Changes to a minibinder against YjcQ

The binder covered a patch of strands and loops on the YjcQ protein from Bacillaceae. The strands offered a nonpolar surface of valine, methionine and phenylalanine, while the flanking loops carried lysines in one place and glycine and arginine in another.

Target sequence: MNRRKLIFSILKEVEKSEYPTFADYDISKDQYGDIIDLMISNKLVSNASVVRGGRGNKVQMIFLDKAKITLQGLDYLEENNIWLKTYRGLPEVKEWIKLVP

Starting design, a helical minibinder of 79 residues: SDAAEAEAERRVFERAIRLFNRADEQDLDDAEVAREFRRFAESLSPEDQRRLLRILESDPSDDPEIARMAAVAIRILRQ

Computed backbone of the complex, before any changes:
Amino acid sequence: MNRRKLIFSILKEVEKSEYPTFADYDISKDQYGDIIDLMISNKLVSNASVVRGGRGNKVQMIFLDKAKITLQGLDYLEENNIWLKTYRGLPEVKEWIKLVP
Amino acid sequence: SDAAEAEAERRVFERAIRLFNRADEQDLDDAEVAREFRRFAESLSPEDQRRLLRILESDPSDDPEIARMAAVAIRILRQ
């Protein structure tokens, strides 16, 4: 899975006040939670969190529906602006992560 | 504000998950979980009770023990 492409997609959707789920990307909840945590730790979004629990410390909830893109998130989008035209042409977000680079 | 609401949702859910983790570690049955959860729920504001119910109903856990205890909690919060 290309983590940088997934981050780009999540940021574009958050910028539009859309909040795709792990199912929308056809990935596991744990994979999605790891990506959201990476975005939080890099300050690409605010008002987001991941809560873990249970014996495996697995992702229990991803709170994204109040998320806002930050200045750092906007910088990320600009650094990867070459992806924008292709991304905007896709009907669903899961098609984006299926594309090879 | 959106920031305040996001924090309230995170906080109340984390507290519930910590209770469920402890209950699981102690191998509590449904009746024991219900007693612990009622005590916890009584400490919550009506707003936090509504938040928690919404959260628990929206995305069931893949962890069977968490899912079992969440089902108990949902029944209590709906009362």

All structures and all gains or losses in binding were computed, and none was checked by experiment. At each step, a script made changes to the running best, initially the starting design, and the variant was compared with it. All changes were in the binder, and target residues are marked as such.

The first step was D2N, in helix 1, where D2 lay against target K66 and K68 and formed a salt bridge with the latter. The variant was a much poorer predicted binder. N2 touched only target K66, and binder A6 lost target N47. A neutral amide cannot replace a charge pair, which probably explains the loss.

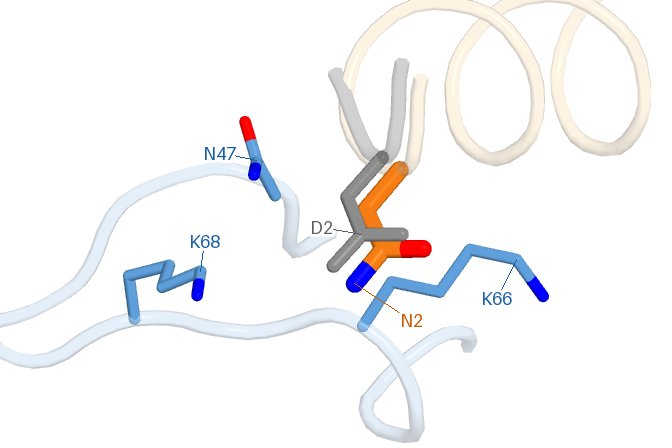
D2N beside target N47, K66 and K68, with the old side chain gray, the new one orange and target residues blue. Dashes in these pictures mark polar contacts in a single prediction; the discussion ignores those that don't recur across predictions.

Next, E9V was paired with D63P. In helix 1, E9 rested on target F63, near the like charge of target D65, while loop residue D63 only grazed target G54, R55 and Q60. The calculation strongly disfavored the pair. No reliable binding position emerged, and neither change could be blamed alone.

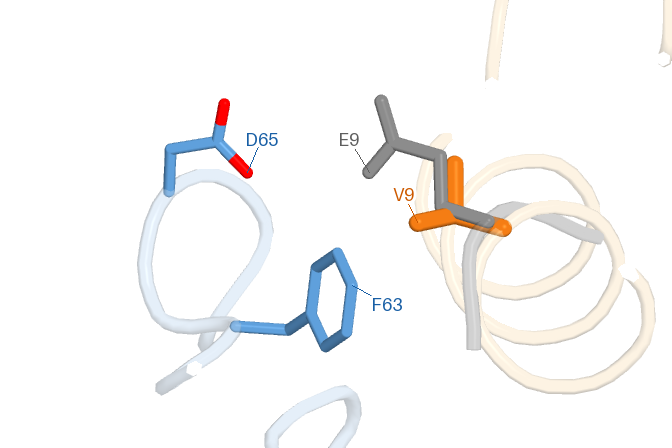
E9V overlaid on the earlier design's pose, with target F63 and D65.

I55V shortened a helix 3 side chain that sat against target M61 and F63. This was expected to hurt binding. Valine still reached both residues, but with a carbon fewer it probably covered their nonpolar surface less fully.

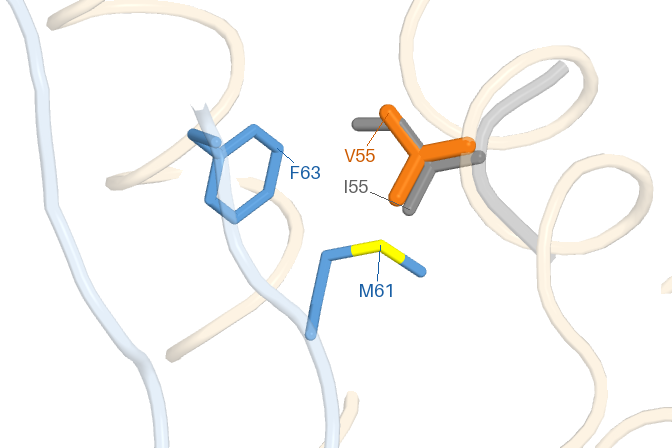
I55V with target M61 and F63.

A6Y and E9A came together in helix 1, where A6 had met target N47 and K66, and E9 target F63. The result was a far poorer predicted binder that could not be placed with confidence. Tyrosine may have crowded the site, or alanine may have left target F63 partly uncovered.

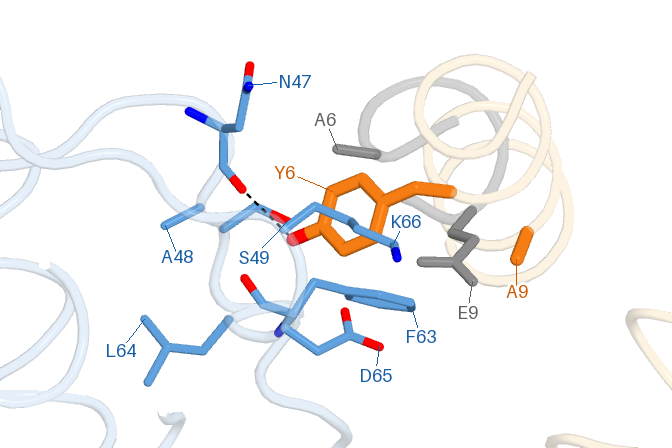
A6Y and E9A among target N47, S49, F63, D65 and K66.

D24G was combined with A70S. D24, in helix 1, had held target R55 through packing, a salt bridge and a backbone hydrogen bond, whereas A70, in helix 4, had no lasting target contact. The calculation favored the pair, which became the running best. G24 only brushed target R55, S70 stayed off the interface, and binder I66 gained contact with target Q60. The aspartate's interactions seemed dispensable, but the contacts did not clearly explain the gain, and neither change was tested alone.

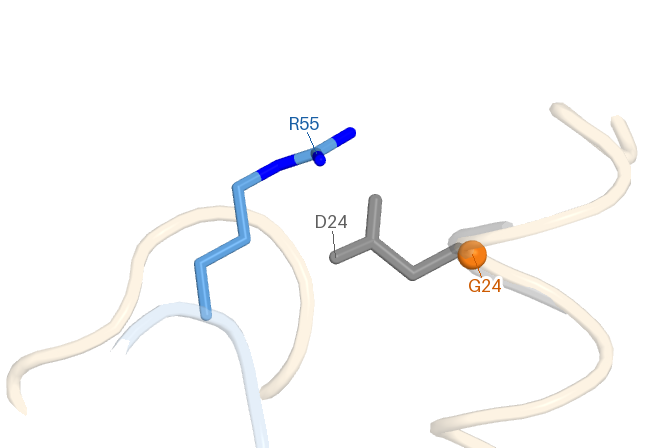
D24G beside target R55.

D2E and F13M followed. D2 had engaged target K66 and K68, and F13, midway along helix 1, had nestled among target V51, Q60, M61 and F63. Together the changes were expected to hurt greatly. E2 kept the salt bridge to target K68 but no longer packed against either lysine, and M13 lost target Q60. New contacts from binder E9 to target K66 and binder I55 to target M61 did not compensate. Either the longer acid or the missing ring could have loosened the fit.

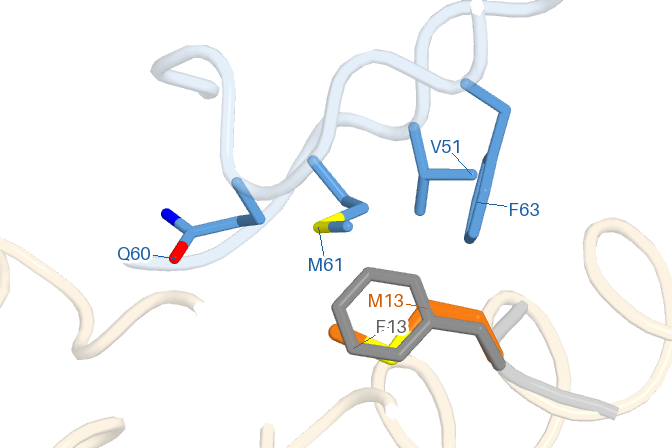
F13M among target V51, Q60, M61 and F63.

N21D altered a helix 1 residue that hydrogen-bonded to the backbone of target G54. It gave a better predicted binder and was carried forward with D24G and A70S. D21 kept that bond, and binder R18 gained one to the backbone of target R52. Aspartate may accept a backbone hydrogen bond more strongly, and its charge may suit a stretch containing target R52 and R55.

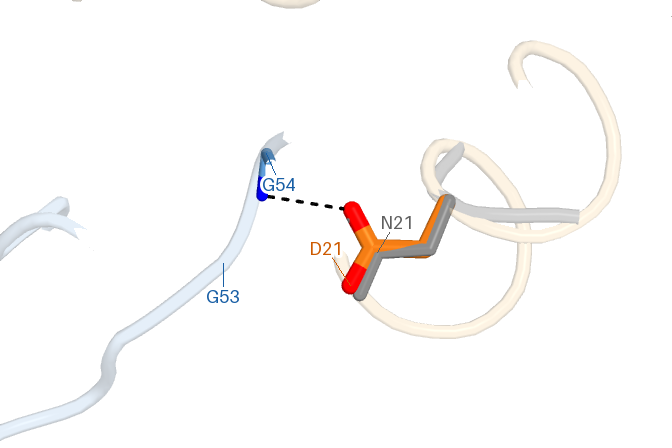
N21D next to target G53 and G54.

The next step joined R11E to D59E. R11, in helix 1, made no consistent target contact, while loop residue D59 formed a salt bridge with target K29 and leaned on target M61. Predicted binding was about the same, and the pair was not kept. E11 remained off the interface, and E59 preserved the bridge but lost the methionine contact.

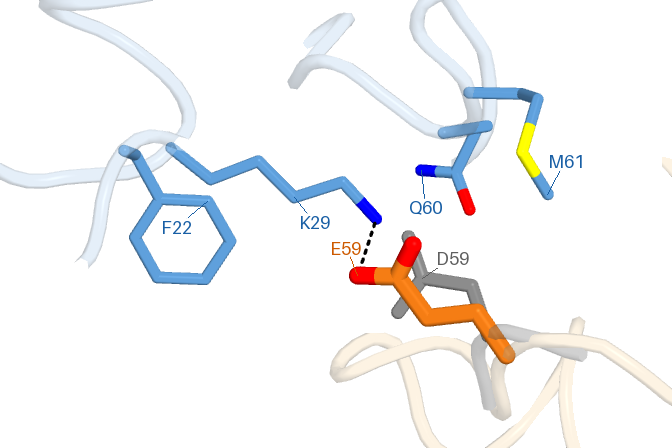
D59E with target F22, K29, Q60 and M61.

I17E replaced a helix 1 isoleucine that lay across target V51 and Q60. The change was heavily disfavored by the calculation, which found no dependable bound arrangement. Putting a charge against the valine's nonpolar surface was the likely cost.

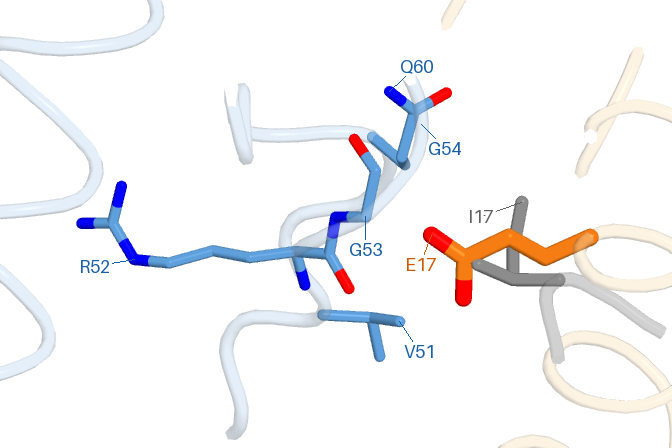
I17E near target V51, R52, G53, G54 and Q60.

R10F and E14K were made in helix 1, where R10 touched target S49 and E14 touched target V51. A much poorer predicted binder resulted. F10 reached target S49 and V51, K14 scarcely met the valine, and binder D21 gained target G53. Binder D2 stopped packing against target K68, and binder R18 lost its hydrogen bond. A lysine may be unwelcome near this positively charged surface, though the ring could also have shifted the helix.

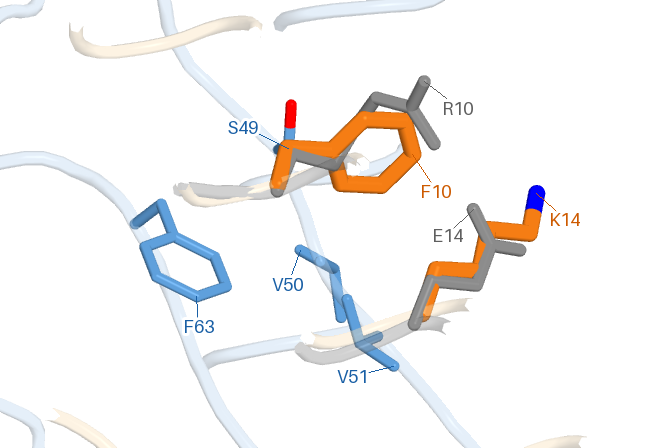
R10F and E14K with target S49, V50, V51 and F63.

R18T exchanged the helix 1 arginine that bonded to the backbone of target R52. The calculation had no clear preference, so the running best stood. T18 made no steady target contact, while binder D21 picked up target G53. The arginine's bond apparently added little or was offset.

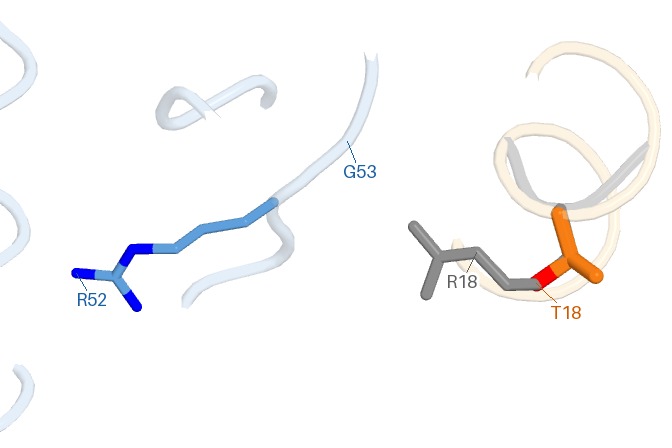
R18T beside target R52 and G53.

E5D and E9W changed helix 1 glutamates that rested on target K66 and F63, respectively. The pair was expected to hurt badly, and the model gave no trustworthy placement. Tryptophan may have been too bulky, or aspartate too short to reach the lysine.

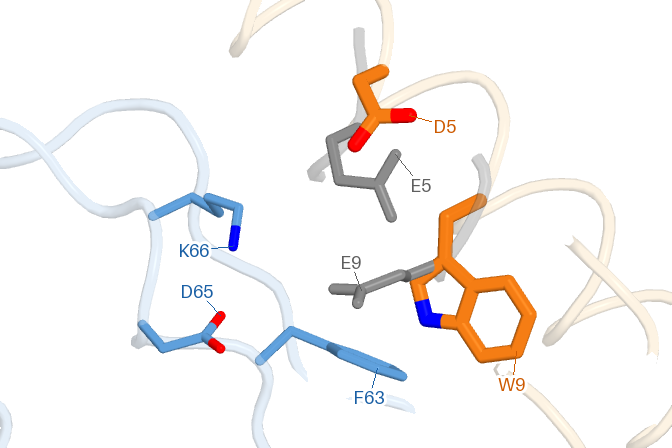
E9W and E5D overlaid on the earlier design's pose, with target F63, D65 and K66.

In helix 3, S58L replaced a serine that just skimmed target M61. It was expected neither to help nor to hurt, and was not retained. Leucine found no stable target contact, so its extra nonpolar surface probably went unused.

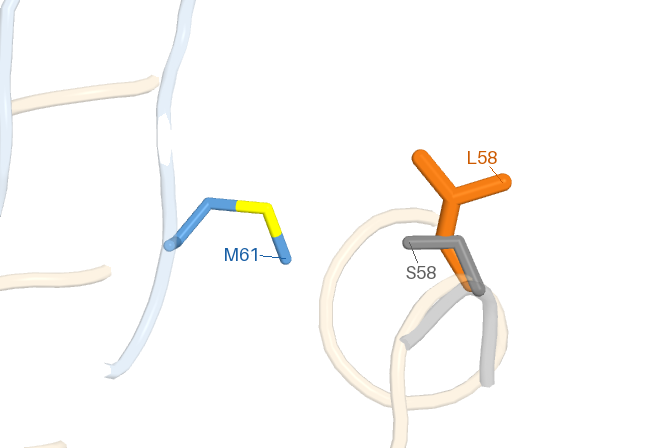
S58L near target M61.

A6Y and I17E were then tried together. A6 had adjoined target N47 and K66, and I17 target V51 and Q60. The calculation strongly disfavored the variant and could not position it reliably. I17E had done the same alone, so this step said little about the tyrosine.

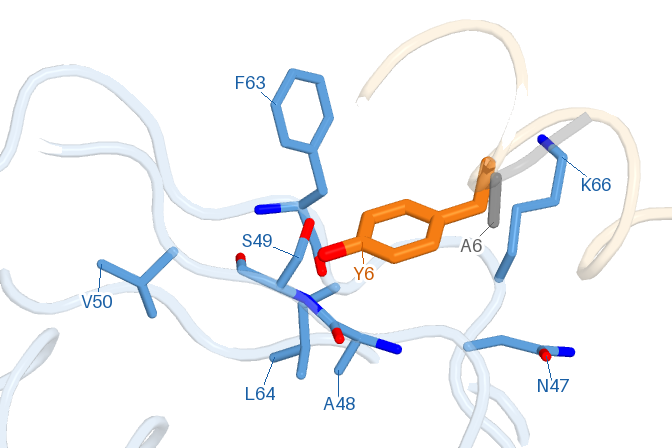
A6Y overlaid on the earlier design's pose, with target residues including N47, S49, F63 and K66.

D59E was made by itself, at the loop aspartate that contacted target K29 and M61. The variant was about as good a predicted binder as the running best, which stayed in place. The salt bridge again survived without the methionine contact, and binder D21 gained target G53. Either acid length seemed to serve here.

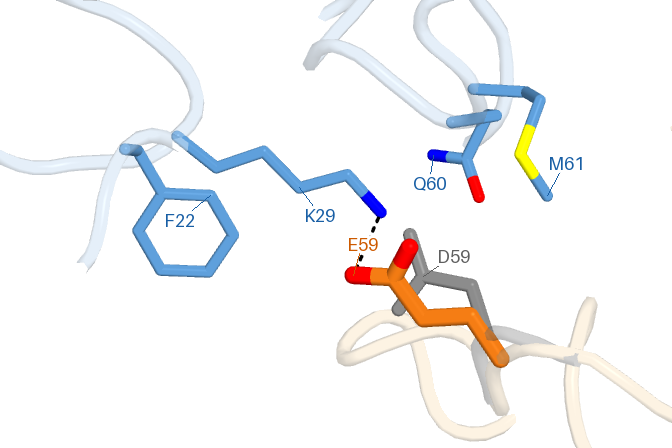
D59E alone, with target F22, K29, Q60 and M61.

A6T put threonine in place of the alanine lying against target N47 and K66. This was expected to hurt considerably. T6 retained only target N47, and binder D2 lost its packing against target K68. The branched side chain probably did not fit where the helix approached the target closely.

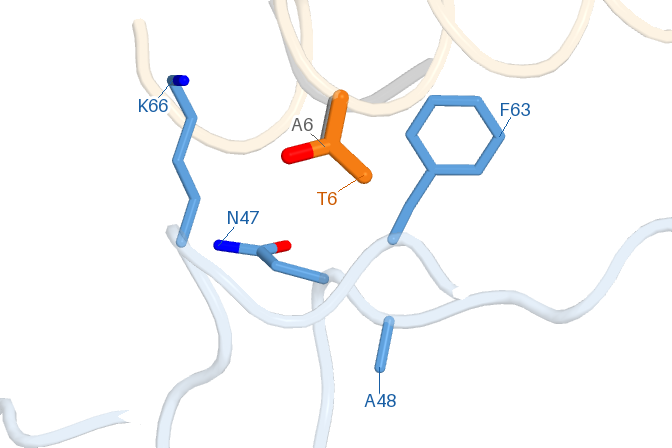
A6T among target N47, A48, F63 and K66.

R10I and R18W replaced two helix 1 arginines, one resting against target S49 and the other bonded to the backbone of target R52. The pair was neither favored nor disfavored by the calculation and was not kept. I10 touched target S49 and F63, and W18 had no lasting target contact. Binder E9 gained a salt bridge with target K66, and binder D21 reached target G53. These gains may have balanced the lost hydrogen bond, and neither arginine seemed essential.

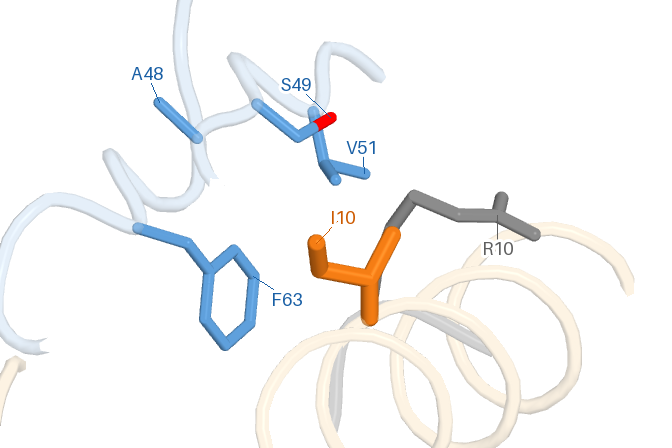
R10I with target A48, S49, V51 and F63.

A3P changed a residue near the start of helix 1 that had only glancing contact with target N47. It made a far poorer predicted binder. Proline settled against that asparagine, but binder A6 lost contact with it, and binder D2 lost both packing and salt bridge to target K68. Proline may have reshaped or displaced the first turn of the helix.

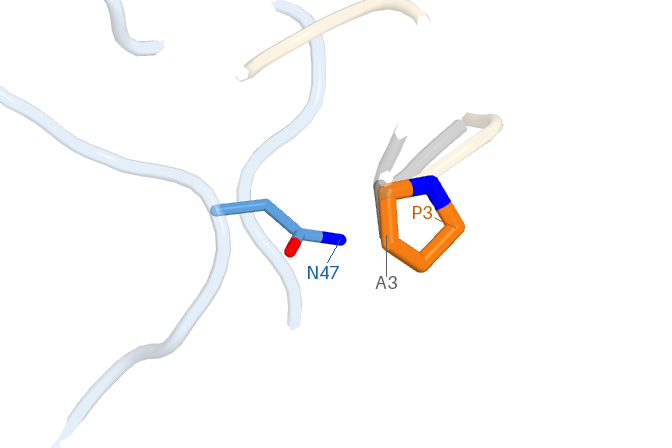
A3P beside target N47.

The best design overall carried N21D, D24G and A70S. It was a better predicted binder than the starting design, and its interface was modelled with confidence. Target R55, once paired with binder D24, now formed a salt bridge with binder E65 in helix 4.

Final design: SDAAEAEAERRVFERAIRLFDRAGEQDLDDAEVAREFRRFAESLSPEDQRRLLRILESDPSDDPEIARMSAVAIRILRQ

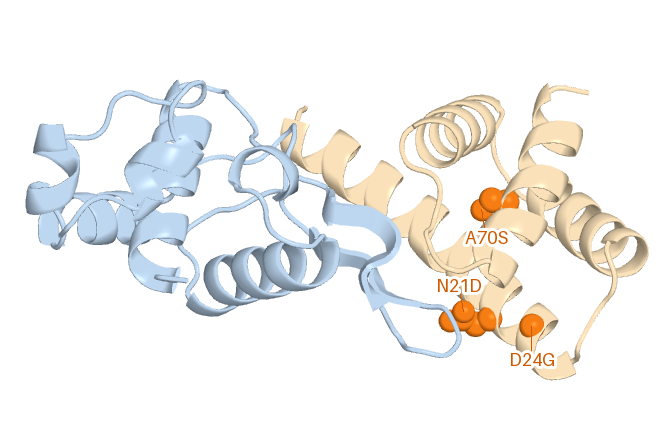
The whole final complex, with the target pale blue, the binder pale orange and the side chains that differ from the start shown as orange spheres.

The predictions favored a binder that covered target V51, M61 and F63 with sizeable nonpolar side chains, here F13 and I17 from helix 1 and I55 from helix 3. Glutamate at position 17 and the shorter valine at 55 were each disfavored, while F13 was changed only as part of a pair. At the start of helix 1, the calculation preferred aspartate at position 2, facing target K68, and a small alanine at 6. A neutral amide at 2, proline at 3 and added bulk at 6 were the changes to avoid there. Every variant that replaced E5, E9 or E14 was also a much poorer predicted binder, though none of those changes was isolated.

Around the rim, the predictions favored aspartate over asparagine at position 21, next to the backbone of target G54, and accepted either acid at 59, opposite target K29. Glycine at 24 and serine at 70 were favored as a pair. Positions 11, 18 and 58 tolerated the changes tried, as did position 10 with isoleucine, but none of those variants was expected to bind better.